Interviewer: The target is dynein light chain roadblock, from Euteleostomi: MAEVEETIKRIQSQKGVQGIIIVNAEGIPIKSTLDNSSTVQYAGNVHQLLMKARGMVRDIDPQNDLTFLRVRSKKNEIMIAPDKDYFLIVVQNPTE

The starting antibody Fv, numbered sequentially along each chain, is: VH: QITLKESGPTLVKPTQTLTLTCTFSGFGPLAFMEDFSWIRQPPGKALEWLASIDVFYDKHYNPSLKSRLTVTKDTSKNQVVLTMTNMDPVDTATYYCARADIDGLDYWGQGTLVTVSS VL: DIQMTQSPSSLSTSVGDRVTITCRASQDIDDDLAWYQQKPGKAPKLLIYDADKLQSGVASRFSGSGSGTDFTFTISSLQPEDVATYFCQQLYGFPWTFGQGTKLEIK

Folding the sequences together gives this model.
């Protein structure tokens, strides 16, 4: 797990990154650079969105899998990378 | 322990397509978060960056080679794959995969020499 | 593209001597510069990042300095195991580019 802390540090140091959350398959945050309130809100809402997005991709093509999800809003961009046992959430400044 | 290992053909004829696979291990269950790069080095010459792919599958290519390069990642297989089309003898080099980071390339594979000749 | 020019291209000196290698960028790259050591037949090894920060597990005789366009890599007291080729690399922008290398030998 020391490797995880170093990887989080590297991603967090990228320009425009506001925060990083790692969430397990059950939707429980295991690492976060944000406060507890924000962490719980992002983790829970993204988990629900991710499950629906995965389902949609698989329903359209059962041989396909969701590789990433990007949600852009007026104030930020939420980058979501799913994996088998975890998913990564990166909250960053809006990009063009 | 973290390892990266390049595999693929060592001899390729001109005009053929090269496909190299980087198999990575030792990053733990969160390996999907890692960024990877391909770099080559002609014998006795400088290193040349070819391509990078990140956790979000965003890709960057050396613009001088962009039309010839494709990089893909499959984290379920722990693999990063480089495809380079229309090989020429000037493309003879040792090809490396490495963990890409904003601090530098801190873990490298051993490299694989690819020779392009008739 | 950002060009990286290393100097000298080769250097021969004695054990215990101070070694200095320079790297110049064709434009301002802030401190986004790395130094690598490469021994024959081996992959490069990261020594210095962010121009002046020592990578974990690297001997303290290695150091770097500079910002903007002019960067310096120093070995304070050359050891026999330091015989290698040294490369700088900018990570300020894509395409990432490397210096042509400096071959270091012992007299």
């Amino acid at each position: 797990m020391a490797e995880v802390e170093e990887t989080i540090k590297r991603i967090q140091s990228q320009k425009g990154v506001q925060g990083i959350i790692i969430v397990n398959a059950e939707g429980i945050p295991i690492k976060s650079t944000l406060d507890n309130s924000s962490t719980v809100q992002y983790a829970g809402n993204v988990h629900q969105l991710l499950m629906k997005a995965r389902g949609m991709v698989r329903d359209i093509d059962p041989q396909n899998d969701l590789t990433f999800l990007r949600v852009r809003s007026k104030k930020n961009e939420i980058m979501i990378a799913p994996d088998k046992d975890y998913f990564l959430i990166v909250v960053q400044n809006p990009t063009e | 322990q973290i390892t990266l290992k390049e595999s693929g053909p060592t001899l390729v004829k001109p005009t053929q397509t090269l496909t190299l696979t980087c198999t990575f291990s030792g990053f733990g269950p969160l390996a999907f978060m890692e960024d990877f790069s391909w770099i080559r080095q002609p014998p006795g010459k400088a290193l040349e960056w070819l391509a990078s792919i990140d956790v979000f599958y965003d890709k960057h290519y050396n613009p001088s080679l962009k039309s010839r390069l494709t990089v893909t990642k499959d984290t379920s297989k722990n693999q990063v794959v480089l495809t380079m089309t229309n090989m020429d003898p000037v493309d003879t080099a040792t090809y490396y995969c490495a963990r890409a980071d904003i601090d530098g390339l801190d873990y490298w594979g051993q490299g694989t020499l690819v020779t392009v000749s008739s | 593209d950002i060009q990286m020019t290393q100097s000298p291209s080769s250097l021969s000196t004695s054990v215990g001597d101070r070694v200095t290698i320079t790297c110049r960028a064709s434009q301002d790259i802030d401190d986004d510069l790395a130094w690598y050591q490469q021994k024959p037949g081996k992959a490069p090894k990261l020594l210095i990042y962010d121009a002046d920060k020592l990578q974990s597990g690297v001997a303290s005789r290695f150091s770097g300095s500079g910002s903007g366009t002019d960067f310096t890599f120093t070995i304070s007291s050359l050891q026999p195991e330091d015989v290698a080729t040294y490369f700088c690399q900018q990570l300020y922008g894509f395409p990432w580019t490397f210096g042509q290398g400096t071959k270091l030998e012992i007299k």

All structures and effects discussed here are predictions from a model, untested by experiment.

The first candidate is heavy-chain D54N/A100I, in CDR-H2 and CDR-H3, where neither original residue keeps a steady contact with the target. What happens?

Designer: Predicted affinity rises, and this becomes the running best. Asn54 still has no steady contact, while Ile100 only grazes target Arg10. That hardly explains the gain, and neither substitution can be credited alone.

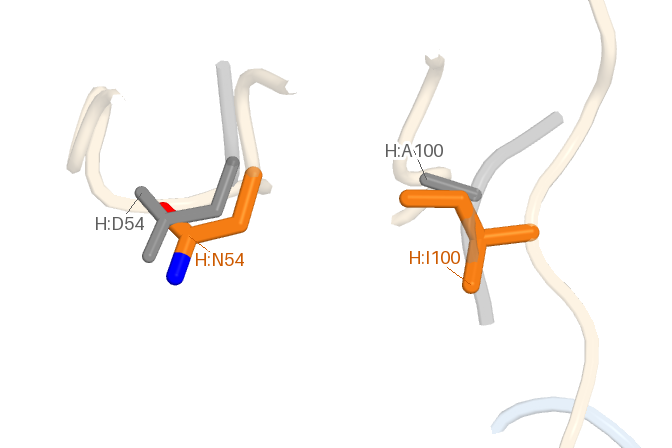
Heavy-chain D54N/A100I, with old side chains gray and new ones orange; target residues, blue in close-ups, are too distant to be drawn here. In every panel, a dashed line is a polar contact in that particular model; the text counts only contacts that most of the models share.

Interviewer: Heavy-chain Leu30, in CDR-H1, rests against target Val4, Ile22 and Tyr86. What does L30Y do?

Designer: Predicted binding is essentially unchanged, so leucine stays. Tyrosine meets the same residues, suggesting there is room for a ring but little to gain from one.

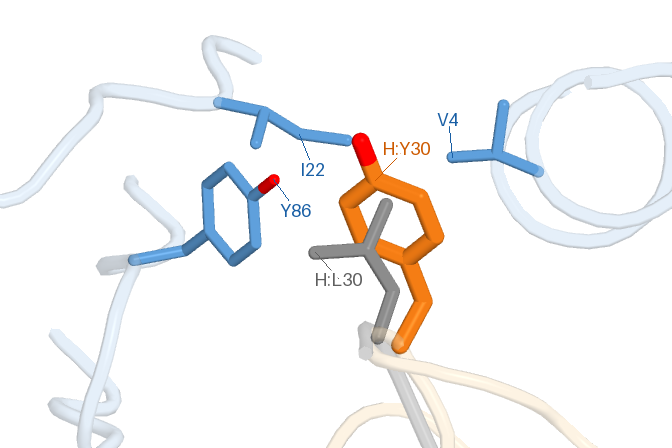
Heavy-chain L30Y with target Val4, Ile22 and Tyr86.

Interviewer: And heavy-chain V55M, in CDR-H2, where valine touches Leu88 on a target strand?

Designer: It is strongly disfavored by the calculation, which finds no reliable bound arrangement. Methionine's longer side chain may not fit where the compact valine sits.

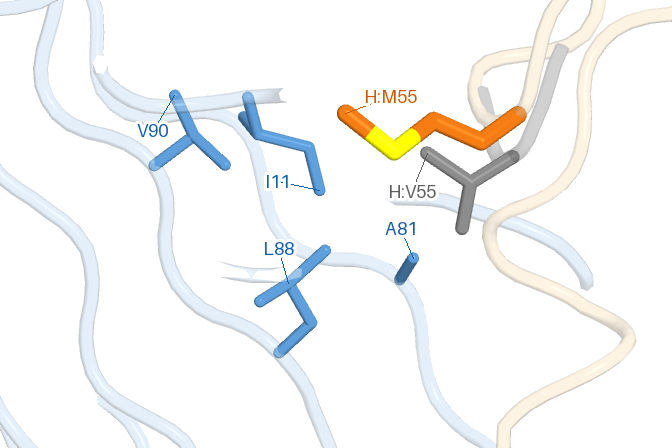
Heavy-chain V55M with target Ile11, Ala81, Leu88 and Val90.

Interviewer: Heavy-chain Phe32, in CDR-H1, contacts target Ala81, Asp83, Tyr86, Phe87 and Leu88. How does F32W fare?

Designer: Predicted affinity falls sharply. The complex is too uncertain to assign contacts, but the larger indole plausibly crowds a site that suits a phenyl ring.

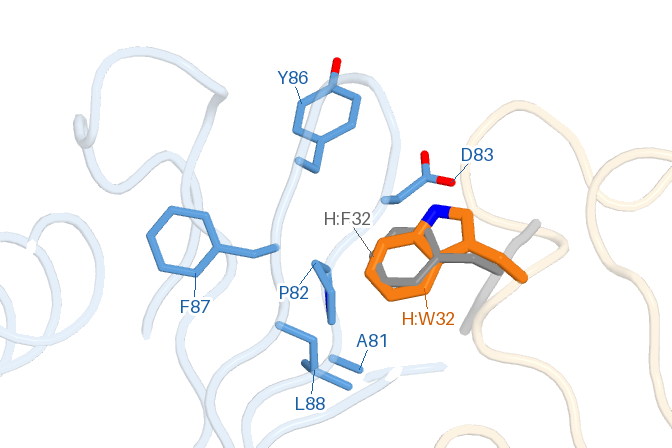
Heavy-chain F32W with target Ala81, Asp83, Tyr86, Phe87 and Leu88.

Interviewer: Next door, heavy-chain Met33 touches target Thr7, Ile22 and Leu88 and makes a backbone hydrogen bond to Arg10. What about M33W?

Designer: That candidate is predicted to bind much more weakly and cannot be placed with confidence. A flexible methionine can probably settle between the target's helix and strands where a bulky, rigid ring cannot.

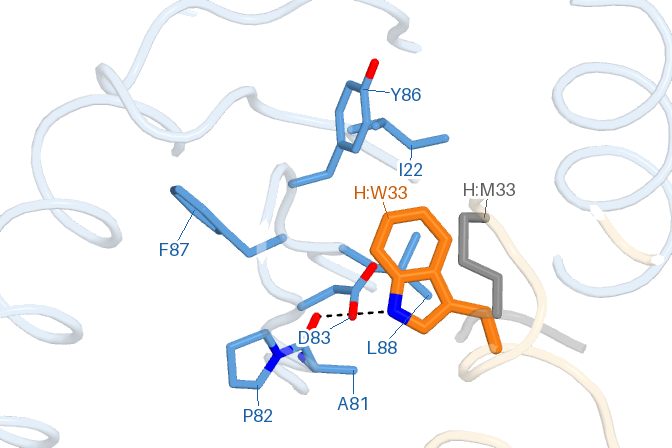
Heavy-chain M33W with target Ile22, Ala81, Tyr86 and Leu88.

Interviewer: Heavy-chain E34S/F56L changes two loops. Glu34 in CDR-H1 hydrogen-bonds to target Thr7, and Phe56 in CDR-H2 lies across target Met79, Ile80, Ala81, Leu88 and Val90. What is the result?

Designer: Predicted binding is greatly reduced, with no dependable structure to inspect. Serine may be too short for the hydrogen bond, or leucine may cover too little hydrophobic surface; the pair leaves this unresolved.

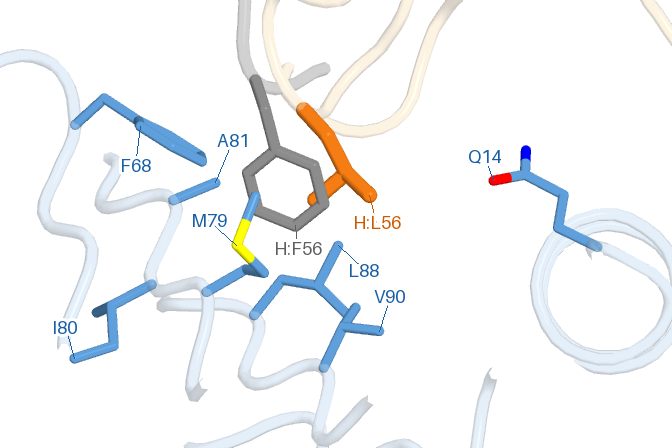
Heavy-chain F56L with target Met79, Ile80, Ala81, Leu88 and Val90.

Interviewer: Back at heavy-chain Phe32, nestled by target Ala81, Tyr86 and Leu88, what comes of F32H?

Designer: The calculation heavily disfavors it and leaves the binding mode unclear. Histidine is smaller and more polar, so alongside the tryptophan result, this suggests that both ring size and hydrophobicity matter.

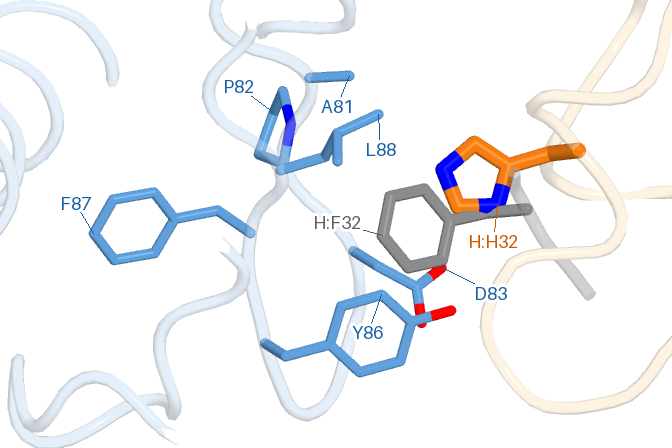
Heavy-chain F32H with target Ala81, Asp83, Tyr86, Phe87 and Leu88.

Interviewer: Heavy-chain F56Y adds a hydroxyl to the ring lying over the target patch around Met79, Leu88 and Val90. Does that matter?

Designer: The candidate is predicted to bind more tightly, and F56Y joins the running best. Tyr56 keeps target Met79 and Val90, trades Ile80, Ala81 and Leu88 for Phe68, and hydrogen-bonds to Gln14. Tyrosine seems to suit a hydrophobic patch with a polar rim.

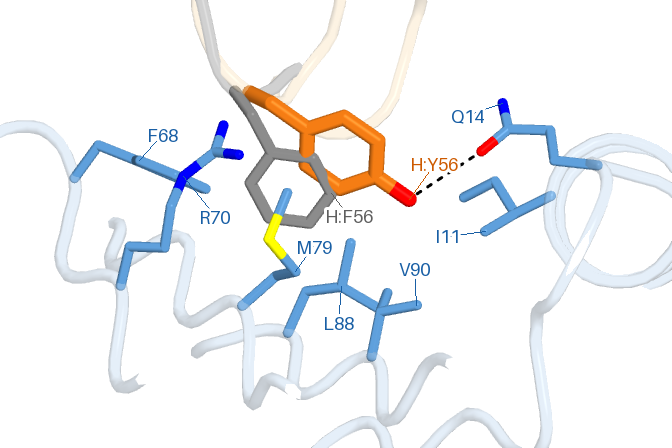
Heavy-chain F56Y with target Gln14, Phe68, Met79 and Val90.

Interviewer: Heavy-chain F32Y/Y56W replaces that tyrosine along with the phenylalanine beside target Tyr86 and Leu88. How does it compare?

Designer: Predicted affinity falls steeply, and no trustworthy complex emerges. Both side chains grow, so crowding at either site is possible, but neither can be singled out.

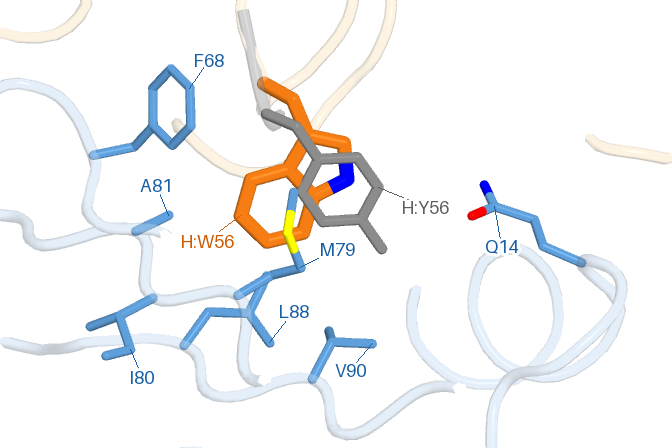
Heavy-chain Y56W with target Gln14, Phe68, Met79 and Val90.

Interviewer: What about heavy-chain L30V/Y56M? Leu30 meets target Val4, Ile22 and Tyr86, while Tyr56 meets Gln14, Phe68, Met79 and Val90.

Designer: It is predicted to bind far more weakly, and its contacts are uncertain. Valine has less reach than leucine, and methionine lacks tyrosine's ring and hydroxyl. Either or both could be responsible.

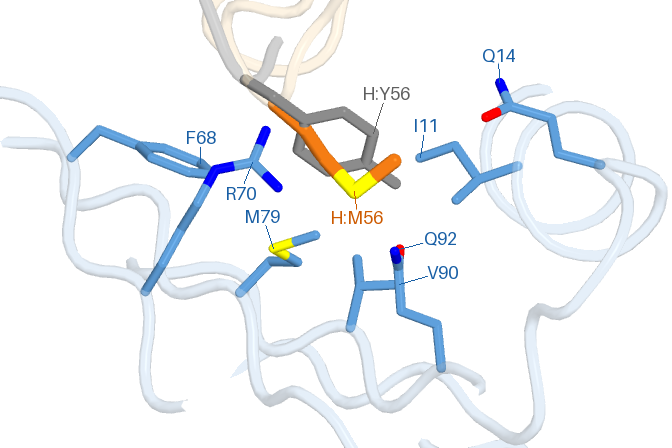
Heavy-chain Y56M with target Gln14, Phe68, Met79 and Val90.

Interviewer: Heavy-chain Asp58, in CDR-H2, forms a salt bridge with target Arg70. What if D58E lengthens it?

Designer: Predicted affinity stays about level, and aspartate is retained. Glutamate keeps the salt bridge, so either acid appears to serve. Heavy-chain Tyr56 gains contact with target Ala81 and loses its bond to Gln14, which suggests that bond is not indispensable.

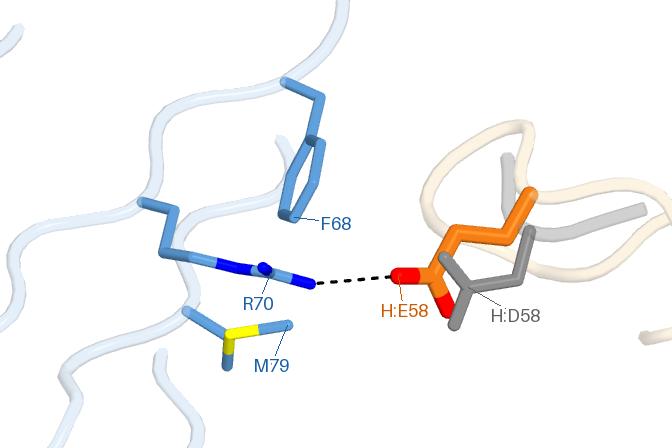
Heavy-chain D58E with target Phe68, Arg70 and Met79.

Interviewer: Heavy-chain V55I adds one carbon to the valine touching target Leu88. What follows?

Designer: Predicted binding is sharply reduced, without a convincing bound structure. Since methionine fares similarly, the likely reading is that this site has little spare room.

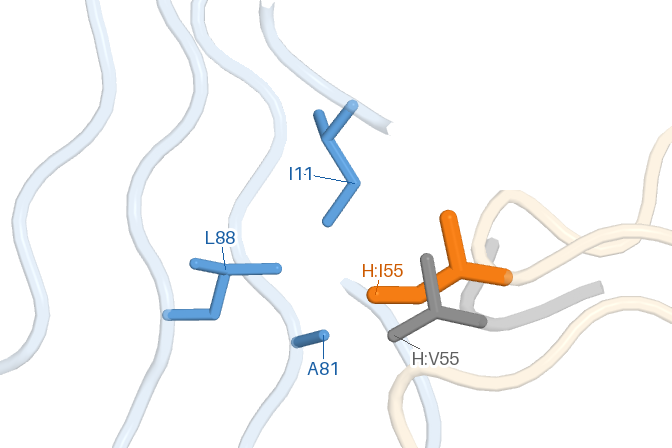
Heavy-chain V55I with target Ile11, Ala81 and Leu88.

Interviewer: And heavy-chain L30G, removing the side chain that sits against target Val4, Ile22 and Tyr86?

Designer: It is strongly disfavored by the calculation. Glycine merely brushes Val4, and heavy-chain Tyr56 loses its hydrogen bond to target Gln14. Lost hydrophobic contact is the probable cost, perhaps compounded by a floppier loop.

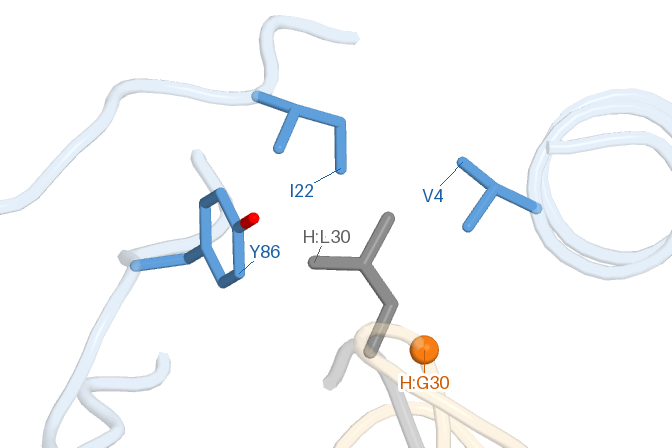
Heavy-chain L30G with target Val4, Ile22 and Tyr86.

Interviewer: In the running best, heavy-chain Asp101 of CDR-H3 lies near Glu6, another acid, on the target's helix. What does D101N do?

Designer: Predicted affinity rises substantially, making this the running best. Asn101 rests against Glu6 and hydrogen-bonds to it, and heavy-chain Arg99 gains a salt bridge to the same glutamate. The neutral amide probably replaces repulsion with attraction while keeping nearly the same shape.

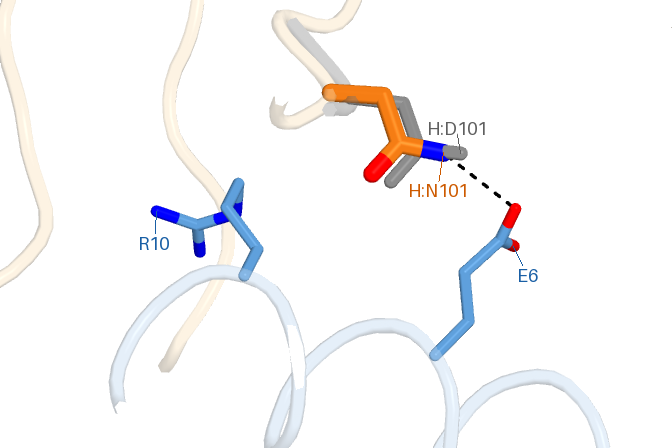
Heavy-chain D101N with target Glu6 and Arg10.

Interviewer: Heavy-chain Pro29, in CDR-H1, leans on target Tyr86. How does P29E turn out?

Designer: The calculation shows no clear preference, so proline remains. Glu29 keeps the Tyr86 contact and adds a hydrogen bond to it, but also approaches target Asp85. The new bond and the charge repulsion may cancel.

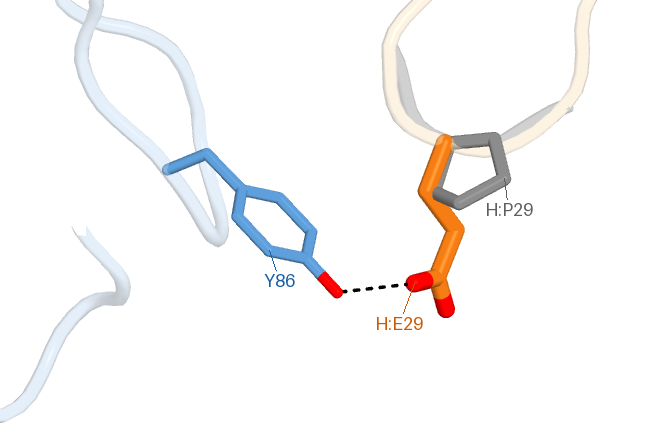
Heavy-chain P29E with target Tyr86.

Interviewer: Take heavy-chain Y57T/I102D. Tyr57 in CDR-H2 contacts target Thr67, and Ile102 in CDR-H3 lies along target Arg10. What changes?

Designer: Predicted binding is reduced. Thr57 only skims Thr67 and Phe68, while Asp102 touches Arg10 without forming a salt bridge. Heavy-chain Asp35 also loses its packing against Arg10, Tyr56 its bond to Gln14, and Asp58 its salt bridge to Arg70. The interface seems to loosen broadly, though which substitution causes that is unclear.

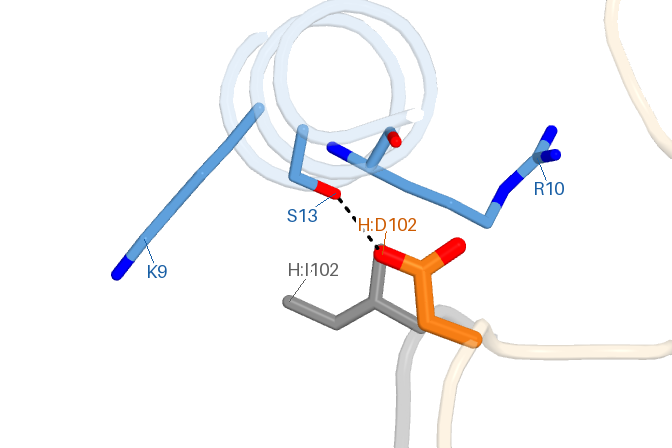
Heavy-chain I102D with target Lys9, Arg10 and Ser13.

Interviewer: Heavy-chain V55P/Y56F alters the valine against target Leu88 and the tyrosine reaching Gln14, Phe68, Met79 and Val90. How does it fare?

Designer: Predicted affinity falls a long way. Pro55 still touches Leu88, while Phe56 resumes its earlier contacts, with no bond to Gln14. Undoing F56Y probably contributes, and proline may strain the loop, but their shares cannot be separated.

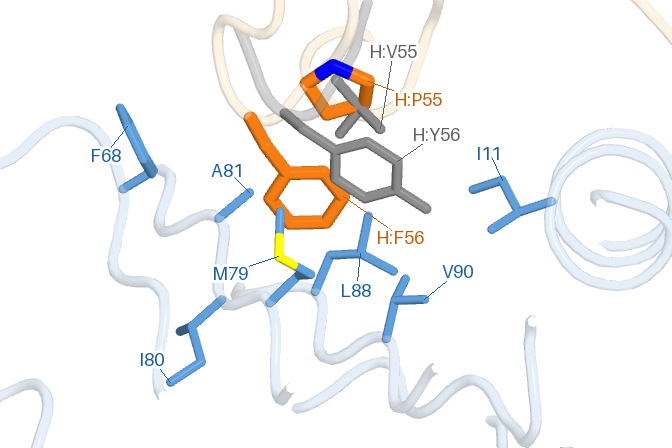
Heavy-chain V55P/Y56F with target Phe68, Met79, Ala81, Leu88 and Val90.

Interviewer: Which candidate comes out best overall?

Designer: The one carrying heavy-chain D54N/F56Y/A100I/D101N. It is predicted to bind much more tightly than the start, with a confidently modelled interface. Its sequence is: VH: QITLKESGPTLVKPTQTLTLTCTFSGFGPLAFMEDFSWIRQPPGKALEWLASINVYYDKHYNPSLKSRLTVTKDTSKNQVVLTMTNMDPVDTATYYCARINIDGLDYWGQGTLVTVSS VL: DIQMTQSPSSLSTSVGDRVTITCRASQDIDDDLAWYQQKPGKAPKLLIYDADKLQSGVASRFSGSGSGTDFTFTISSLQPEDVATYFCQQLYGFPWTFGQGTKLEIK

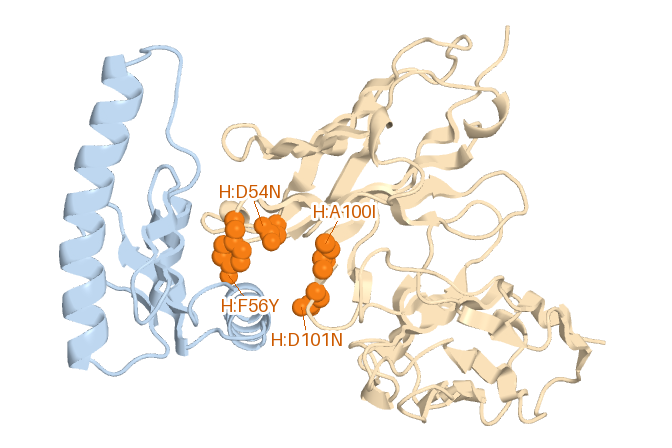
The whole final complex, with the target pale blue, the binder pale orange and the side chains that differ from the start as orange spheres.

Interviewer: What does this target want from a binder?

Designer: The predictions favor closely fitted hydrophobic side chains from the heavy-chain loops against the target's strands and adjoining helix: phenylalanine at 32, methionine at 33, valine at 55, and leucine or tyrosine at 30. At 56 they prefer tyrosine, which covers target Met79 and Val90 and can reach Gln14.

Around that core, they favor a neutral hydrogen-bonding residue at heavy-chain 101, facing target Glu6 together with heavy-chain Arg99, and accept either acid at 58, opposite target Arg70. Heavy-chain Asn54 with Ile100, and Tyr57 with Ile102, are supported only as pairs. The calculations argue against extra bulk at heavy-chain 32, 33 or 55, histidine at 32, glycine at 30, and a negative charge at 101.